The target is an Mth938-like domain-containing protein from Alphaproteobacteria.

Target sequence: MALDRSSPHLPRPALIDAYGDGGFRLGDLSHRGSIACLPDGVWAVPAATPDGIGEEVVALVLGSDPPVEILLIGTGLTPWTVPEALRTRLRENGIVVEAMTTGAAVRTWNMLLAERRRVGAVLIAVP

Starting nanobody, numbered sequentially along the chain: EVQLVESGGGVVQPGGSLRLSCAASGFTSSTSAMYWYRQAAGIERELIASIDEDDETIYVDSVKGRFTISRDNSENTMYLQMNSLRAEDTGLYYCAKPKNWNYMGPVPAKWMDYWGQGTLVTVSS

A model of the two together, with the target as the first chain:
């Protein structure tokens, strides 16, 4: 089913308290599966690998208000290269994208969010 | 099955150094956060240091600058180098890990699933 911006898991950004076991914990929320963390909320993402990040997820990122300036892609446990088309699309919308392991992305998201930066993160769940 | 075995404890003078080891088996240590706890007489185990799967380290203030976590992936072993030891560092030292979770920030001992047997460090003049 398509992602619905009006139906977030959380209607506000949140620090991530734990990751693993196929999911994430954010305050009182325990979510199984991948997530998108944006300046205006947290959404479930139906992607089990970074290659599954499709147009619905990109549209979600591009529609954030406040806008995303830095997009982190937590790729799971293994390296993944951001496809050039995706990188170009994001750059044309003022977004610098960085791919890293999910753990690194979680730590970077927490740091940048605490500094009130305009960061987004698409995080592939790990076991 | 996961097993953790600490070694390297002993008796040392204030200002001295010890290196503790935590030999891991049943999992690959480089893919998991691992933690050092200590327990002084009459108090609960307290977190002192951790290392995550990206080798990022966290230390509590009382040991920062004196203790260093490291990991040797070829030996599947985590280490705690303890320098400038003080009497208040005396206690039983444990390594620990959760089953599948990687926690951000302070982690109470009750959230750990696997523990070693502990190794005793005594700092006395």
């Amino acid at each position: 089913m398509a992602l619905d911006r009006s139906s977030p898991h959380l209607p506000r950004p949140a620090l991530i308290d734990a990751y693993g076991d196929g999911g994430f914990r954010l305050g009182d929320l325990s979510h199984r599966g991948s997530i998108a963390c944006l300046p205006d909320g947290v959404w479930a993402v139906p992607a089990a690998t970074p290659d599954g990040i499709g147009e619905e997820v990109v549209a979600l990122v591009l529609g954030s208000d406040p806008p995303v300036e830095i997009l982190l892609i937590g790729t799971g446990l293994t390296p993944w290269t951001v496809p050039e088309a995706l990188r170009t699309r994001l750059r044309e919308n003022g977004i610098v994208v960085e791919a890293m392991t999910t753990g690194a992305a979680v730590r970077t998201w927490n740091m940048l969010l605490a500094e009130r930066r305009r960061v987004g993160a698409v995080l592939i769940a790990v076991p | 099955e996961v097993q953790l075995v600490e070694s390297g404890g002993g008796v040392v003078q204030p200002g001295g150094s010890l290196r503790l080891s935590c030999a891991a088996s049943g999992f690959t240590s480089s893919t998991s956060a691992m933690y050092w706890y200590r327990q002084a007489a009459g108090i609960e185990r307290e977190l002192i240091a951790s290392i995550d799967e990206d080798d990022e380290t966290i230390y509590v203030d009382s040991v920062k600058g004196r203790f260093t976590i490291s990991r040797d992936n070829s030996e599947n072993t985590m280490y705690l180098q303890m320098n400038s030891l003080r009497a208040e560092d005396t206690g039983l030292y444990y390594c620990a890990k959760p089953k599948n979770w990687n926690y951000m920030g302070p982690v109470p001992a009750k959230w750990m699933d696997y523990w070693g047997q502990g190794t005793l460090v005594t700092v006395s003049s």

All structures and outcomes here are computed predictions, and none has been confirmed by experiment.

## Candidate 1: Asn100Thr/Asn102Ile

Making Asn100Thr/Asn102Ile in the binder's CDR3 gives a poorer predicted binder than the starting design, which remains the parent. In the parent, Asn100 hydrogen-bonds to target Asp21 and Asn102 to target Tyr19, each through both backbone and side chain. The candidate cannot be placed reliably on the target. Beta-branched side chains may disturb this pairing, though either substitution could be responsible.

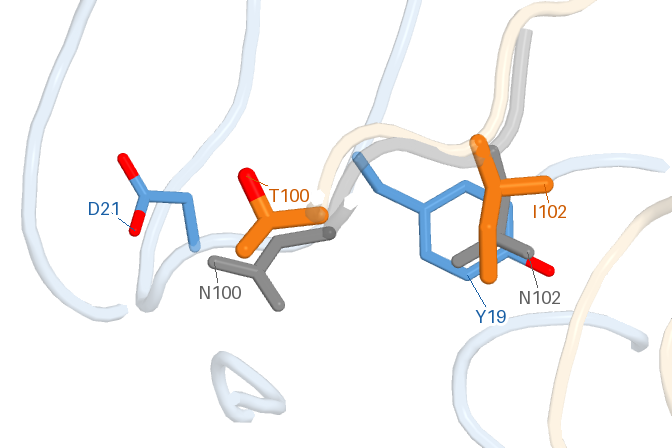
Asn100Thr/Asn102Ile beside target Tyr19 and Asp21, with old side chains in gray, new ones in orange and target residues in blue. Each close-up shows one of several predicted models, with close polar atoms joined by dashes; a bond that most other predictions lack is treated as absent in the text.

## Candidate 2: Asp55Gly/Met104Phe

Asp55Gly/Met104Phe ranks worse than the parent. Binder Asp55, in CDR2, has no consistent target contact, while Met104 pairs its backbone with target Asp17 and rests against Asp17, Tyr19 and Val106. The new binding mode is uncertain. A rigid ring may fit less well than flexible methionine, or glycine may loosen CDR2.

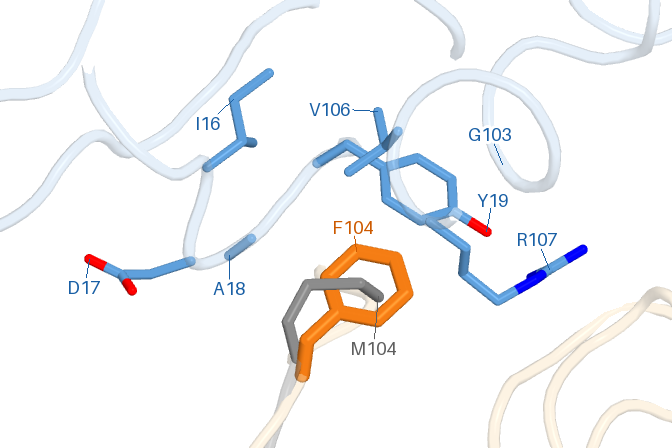
Met104Phe among target Asp17, Tyr19, Val106 and Arg107.

## Candidate 3: Glu56Asp/Asn102Ser

Glu56Asp/Asn102Ser is predicted to be harmless, but brings no gain and is not kept. Binder Asp56 lies against target Arg107 as glutamate did, and adds a salt bridge. Ser102 keeps the backbone pairing and packing with target Tyr19 but loses asparagine's side-chain hydrogen bond. These effects may cancel, or both may be small.

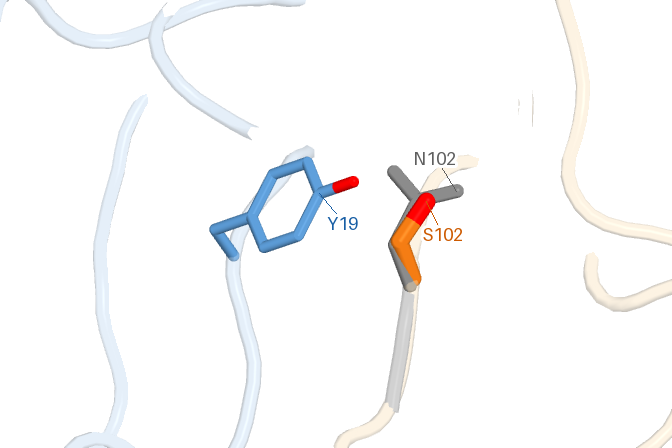
Asn102Ser next to target Tyr19.

## Candidate 4: Glu56Arg/Asn102Gly

With Glu56Arg/Asn102Gly, the nanobody is less likely to bind, by the model. No dependable complex emerges, so the explanation rests on the parent's contacts. Arg56 would bring a positive charge beside target Arg107, and Gly102 would remove a side chain at target Tyr19 while making the paired backbone more flexible.

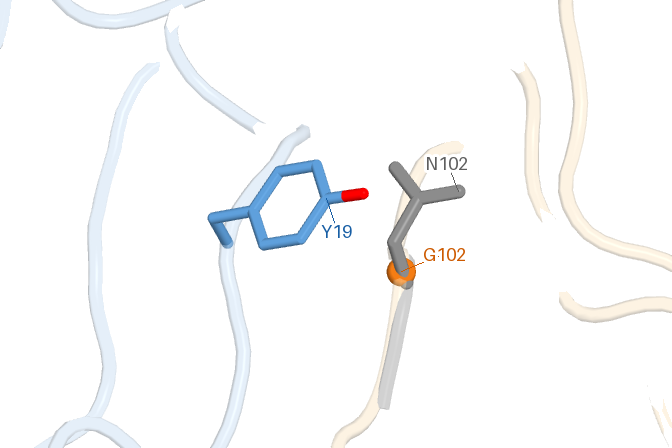
Asn102Gly alongside target Tyr19.

## Candidate 5: Asp54Gly/Asn100Arg

The Asp54Gly/Asn100Arg candidate is expected to be a weaker binder. In the parent, Asp54 forms a salt bridge with target Arg107 and hydrogen-bonds to target Thr101 and the Ala104 backbone. Glycine has no side chain to do this. Arg100 might suit the charge of target Asp21, but it replaces a hydrogen-bonded asparagine, and the candidate finds no convincing placement.

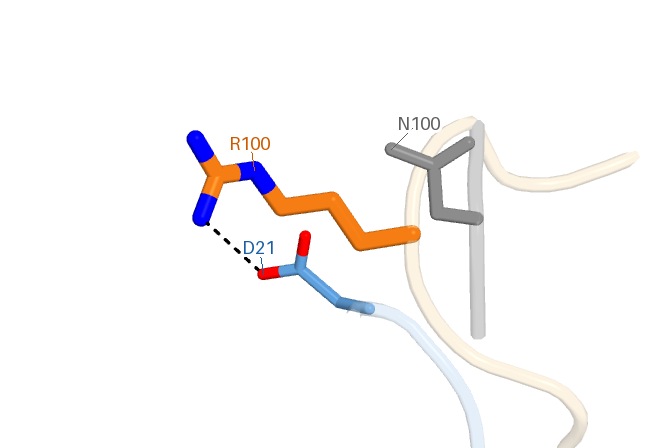
Asn100Arg near target Asp21.

## Candidate 6: Trp101Met/Asn102His

Trp101Met/Asn102His ranks better and becomes the parent. Binder Trp101 spreads over target Ala18 through Asp21 and Gly23 through Arg25, whereas Met101 covers only the first stretch. His102 keeps the backbone pairing and packing with target Tyr19, without asparagine's side-chain hydrogen bond. Elsewhere, binder Glu56 leaves target Arg107, and Asn100 loses its backbone bond to target Asp21. Since contacts are only lost, they do not explain the gain.

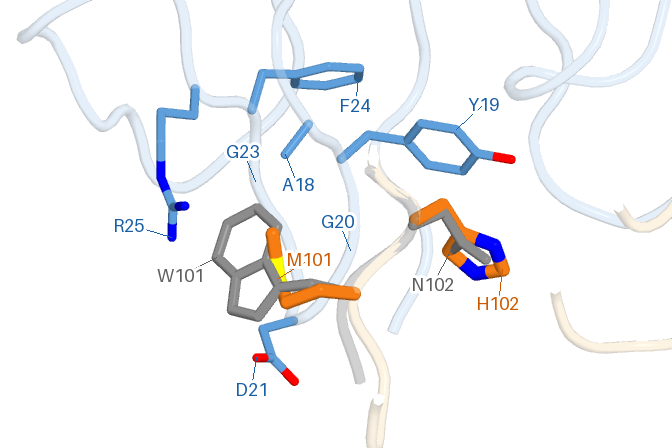
Trp101Met/Asn102His with target Ala18 through Asp21 and Gly23 through Arg25.

## Candidate 7: Glu53Trp/His102Val

Glu53Trp/His102Val is predicted to be very harmful. The parent's Glu53 only grazes target Tyr19 and Arg107, while His102 pairs with the Tyr19 backbone. The candidate's position on the target is unresolved. Tryptophan could crowd the CDR2 side of the site, and valine could be a poor replacement for a polar residue at Tyr19.

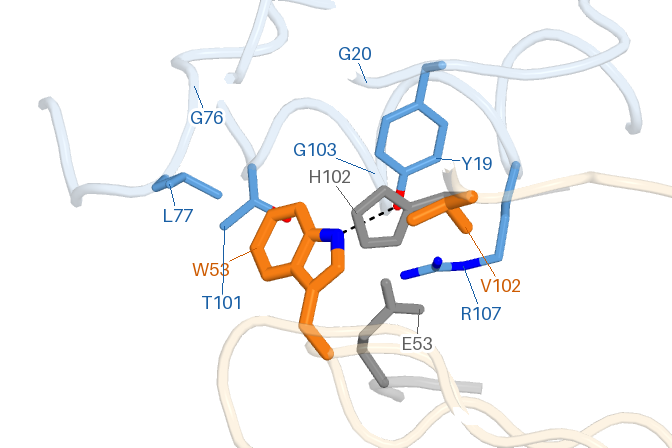
Glu53Trp/His102Val with target Tyr19, Leu77, Thr101 and Arg107.

## Candidate 8: Asn100Ile

Asn100Ile alone makes a far poorer predicted binder. Binder Asn100 hydrogen-bonds to target Asp21 and touches target Pro127, but with isoleucine there is no trustworthy pose. The likely cost is putting a branched hydrocarbon beside a carboxylate that previously had a hydrogen-bond donor.

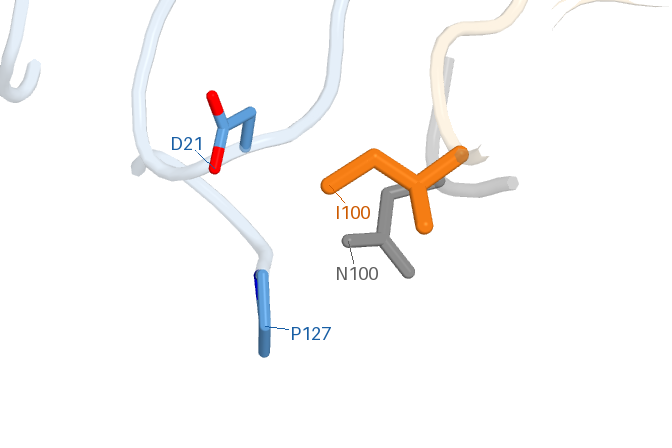
Asn100Ile beside target Asp21 and Pro127.

## Candidate 9: Glu53Asp/Met104Phe

By the model, binding is much less likely after Glu53Asp/Met104Phe. Binder Glu53 is marginal to the interface, whereas Met104 sits against target Asp17, Tyr19 and Val106. As in candidate 2, a design carrying Phe104 cannot be placed with confidence. That casts suspicion on the ring, although neither candidate tests it alone.

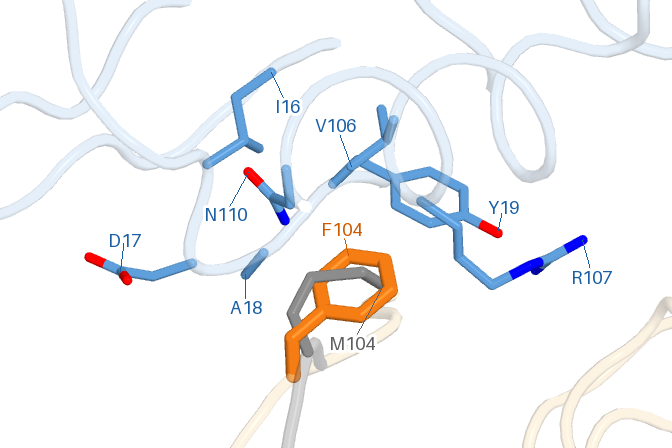
Met104Phe with target Asp17, Tyr19, Val106 and Asn110.

## Candidate 10: His102Leu/Tyr103Lys

His102Leu/Tyr103Lys ranks far worse. In the parent, His102 lies on target Tyr19 and Tyr103 on target Ala18, while the candidate's contacts are too uncertain to read. Swapping neighboring rings for a branched chain and a flexible cation plausibly removes flat packing surface from the middle of CDR3.

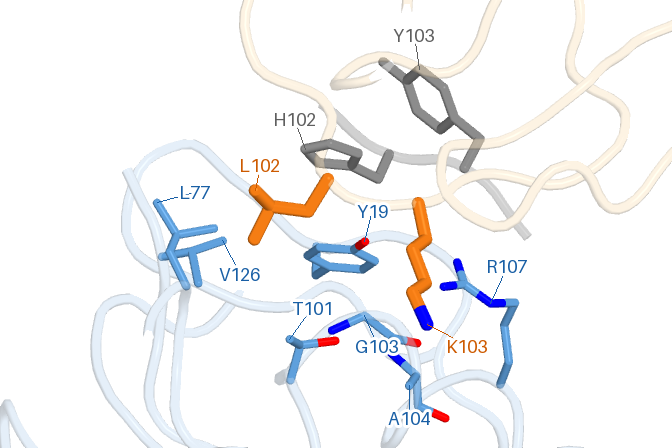
His102Leu/Tyr103Lys laid onto the parent's pose, with target Tyr19, Leu77, Thr101 and Arg107.

## Candidate 11: Tyr103Val

With only Tyr103Val, the design is expected to be a much weaker binder. Binder Tyr103 contacts just target Ala18, yet replacing it leaves no reliable complex. Valine may be too short to cover that surface, or the ring may help shape the loop. A residue with few contacts can still matter greatly.

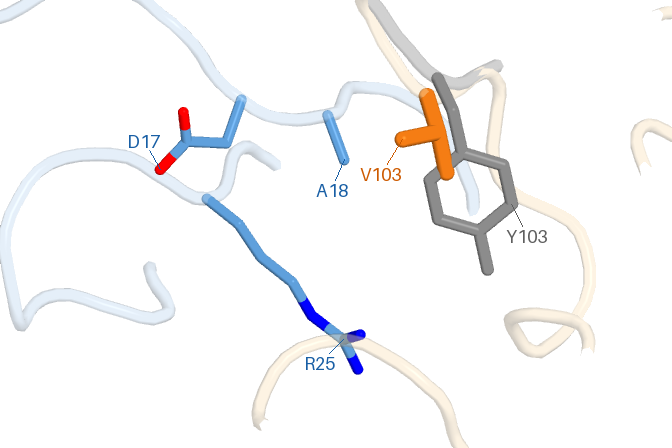
Tyr103Val near target Asp17, Ala18 and Arg25.

## Candidate 12: Glu53Arg/Asn100Arg

Glu53Arg/Asn100Arg is predicted to be harmful. Binder Arg53 reaches target Leu77, and binder Glu56 and Met104 pick up contact with target Arg107. Arg100 still touches target Asp21, but loses asparagine's hydrogen bond and its contact with target Pro127. No salt bridge takes their place, which suggests that geometry matters more here than opposite charge, though Arg53 may share the blame.

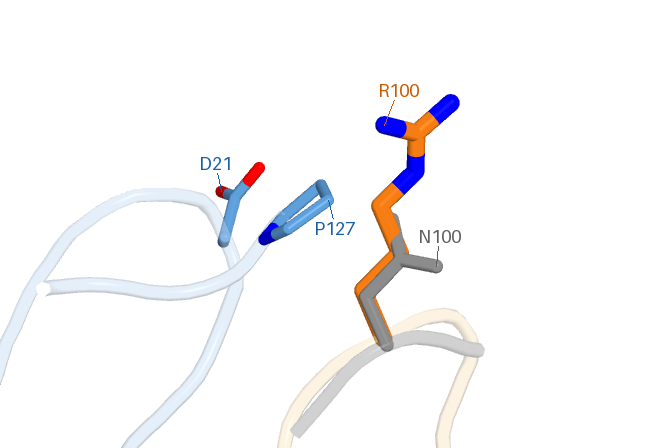
Asn100Arg with target Asp21 and Pro127.

## Candidate 13: His102Asn

The reversion His102Asn ranks worse, so histidine stays. Asparagine keeps the backbone pairing with target Tyr19 and regains its side-chain bond to that backbone, and binder Glu56 returns to target Arg107. This isolates a benefit of His102 alongside Met101. The contacts do not account for it, though the imidazole may fit the tyrosine better.

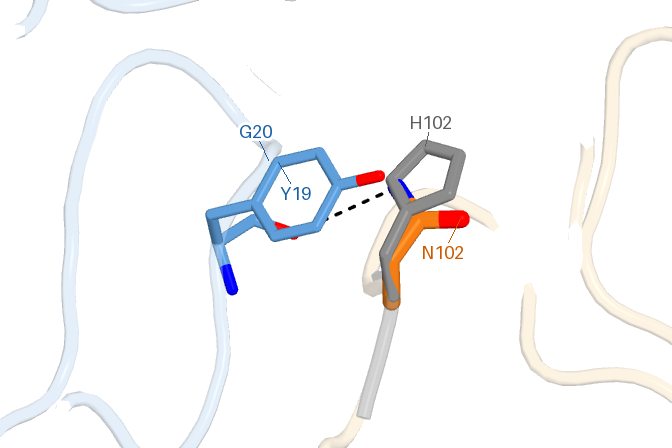
His102Asn beside target Tyr19 and Gly20.

## Candidate 14: Glu53Ser/Met101Gly

Glu53Ser/Met101Gly yields a much poorer predicted binder. The parent's Glu53 hardly meets the target, but Met101 covers target Ala18 through Asp21. Glycine removes that side chain and adds flexibility, a plausible reason why no clear binding mode appears, although the serine's effect is not separated here.

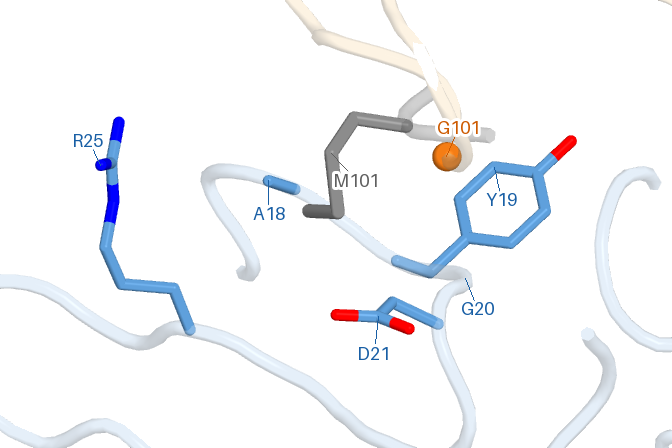
Met101Gly with target Ala18 through Asp21 and Arg25.

## Candidate 15: Trp111Glu

Trp111Glu is predicted to be helpful and is carried forward. Binder Trp111, late in CDR3, makes no lasting target contact, and glutamate only brushes target Arg25. Longer-range attraction to that arginine or a shift in loop shape could contribute, but such a light contact supports no firm explanation.

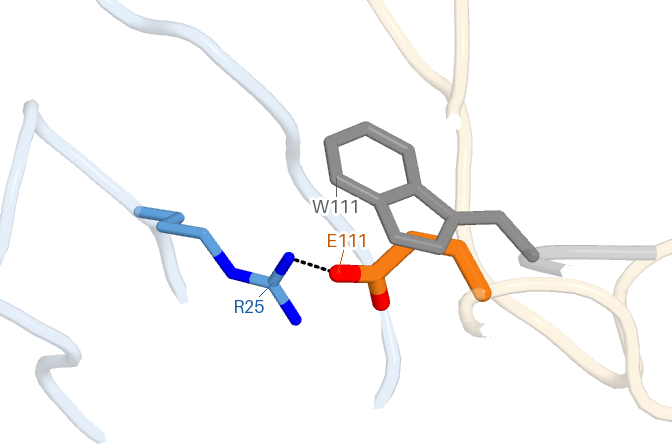
Trp111Glu near target Arg25.

## Candidate 16: Glu53Ser/Glu56Ala

The Glu53Ser/Glu56Ala candidate is expected to be a stronger binder and becomes the parent. Neither glutamate holds a steady contact beforehand. Now Ala56 rests on target Arg107 and Ser53 skims target Tyr19. Binder Asp52 and His102 gain hydrogen bonds to Tyr19, and Asn100 recovers its backbone bond with target Asp21, while Met101 loses touch with Asp21. Trimming long acidic side chains from an acid-rich CDR2 may let their neighbors settle, but the credit belongs to the pair.

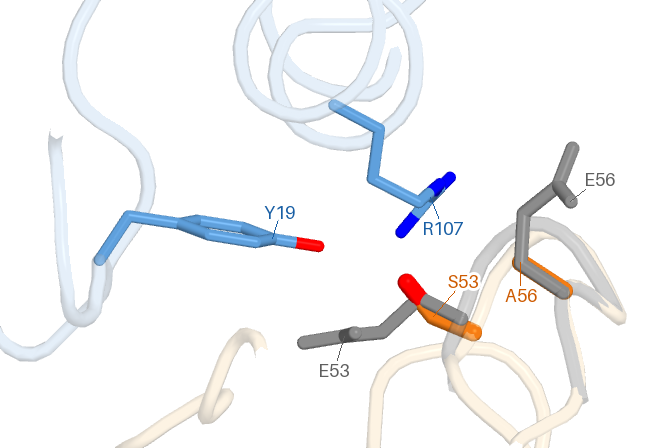
Glu53Ser/Glu56Ala with target Tyr19 and Arg107, the old binder laid onto the new pose.

## Candidate 17: Met101Trp/Met104Leu

Met101Trp/Met104Leu ranks far worse. Binder Trp101 extends onto target Asp21 and Gly23 through Arg25, Leu104 adds contact with target Ala18 and Arg107, and Asp54 gains a hydrogen bond to target Thr101. However, the bonds just acquired by binder Asp52, Asn100 and His102 disappear. Broader packing may come at the expense of polar fit.

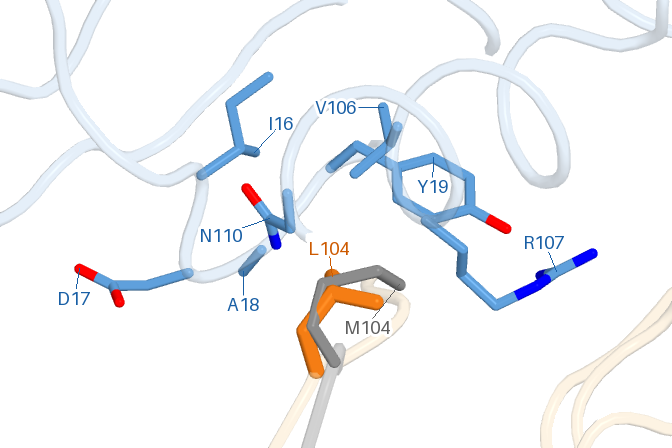
Met104Leu among target Asp17, Ala18, Tyr19, Val106 and Arg107.

## Candidate 18: Met101Trp

Met101Trp by itself leaves the nanobody far less likely to bind, by the model. Tryptophan keeps methionine's contacts with target Ala18 through Gly20 and adds Asp21 and Gly23 through Arg25, so the contacts alone do not explain the drop. The rigid indole may be harder for the loop to accommodate. This substitution could also account for candidate 17, leaving the effect of Leu104 unknown.

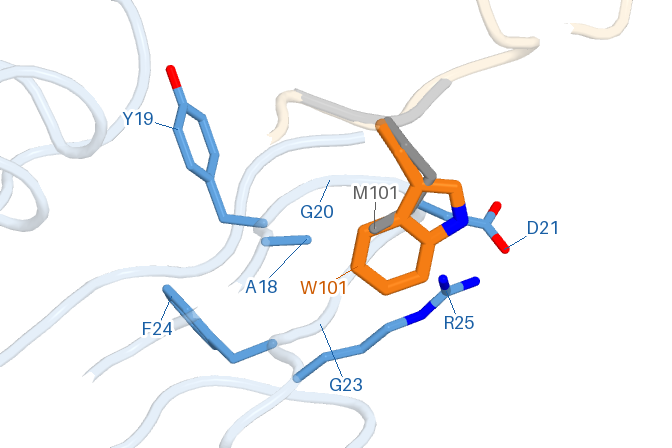
Met101Trp with target Ala18 through Asp21 and Gly23 through Arg25.

## The resulting design

The best design is candidate 16, which carries Glu53Ser/Glu56Ala/Trp101Met/Asn102His/Trp111Glu. It ranks far better than the start, and its interface is predicted with confidence.

Final sequence: EVQLVESGGGVVQPGGSLRLSCAASGFTSSTSAMYWYRQAAGIERELIASIDSDDATIYVDSVKGRFTISRDNSENTMYLQMNSLRAEDTGLYYCAKPKNMHYMGPVPAKEMDYWGQGTLVTVSS

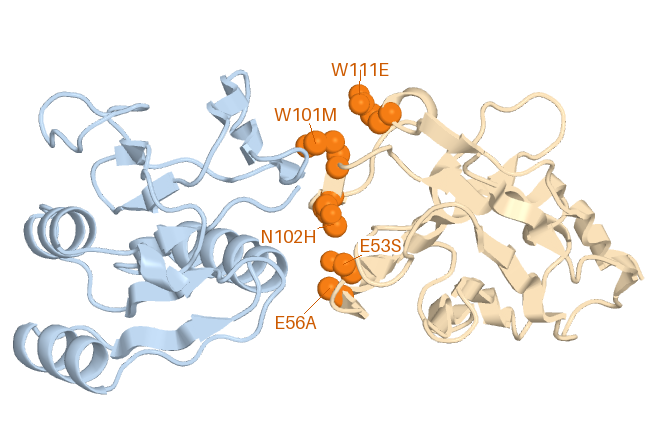
The whole final complex, with the target in pale blue, the binder in pale orange and side chains that differ from the start as orange spheres.

The predictions favor a CDR3 whose backbone pairs with target Asp21, Tyr19 and Asp17 through binder positions 100, 102 and 104. They prefer a compact polar asparagine at 100, flexible methionine at 101 over target Ala18 through Gly20, and histidine at 102 to pack and hydrogen-bond with target Tyr19. Tyrosine suits 103, against target Ala18 and Arg25, and methionine suits 104, against target Tyr19 and Val106.

In CDR2, the favored arrangement keeps Asp52 and Asp54 salt-bridged to target Arg107, with small residues at 53 and 56 together. Binder Thr31 in CDR1 rests on target Leu77, and glutamate is preferred to tryptophan at the peripheral position 111.

The clearest things to avoid, by the model, are Ile100, Trp101 and Val103, each very costly alone. Phe104, Gly54, Gly101, arginine at 56 or 100, and glycine or aliphatic residues at 102 are also suspect, though they appear only in paired substitutions. Extra bulk and extra contacts do not by themselves make a better predicted binder for this site.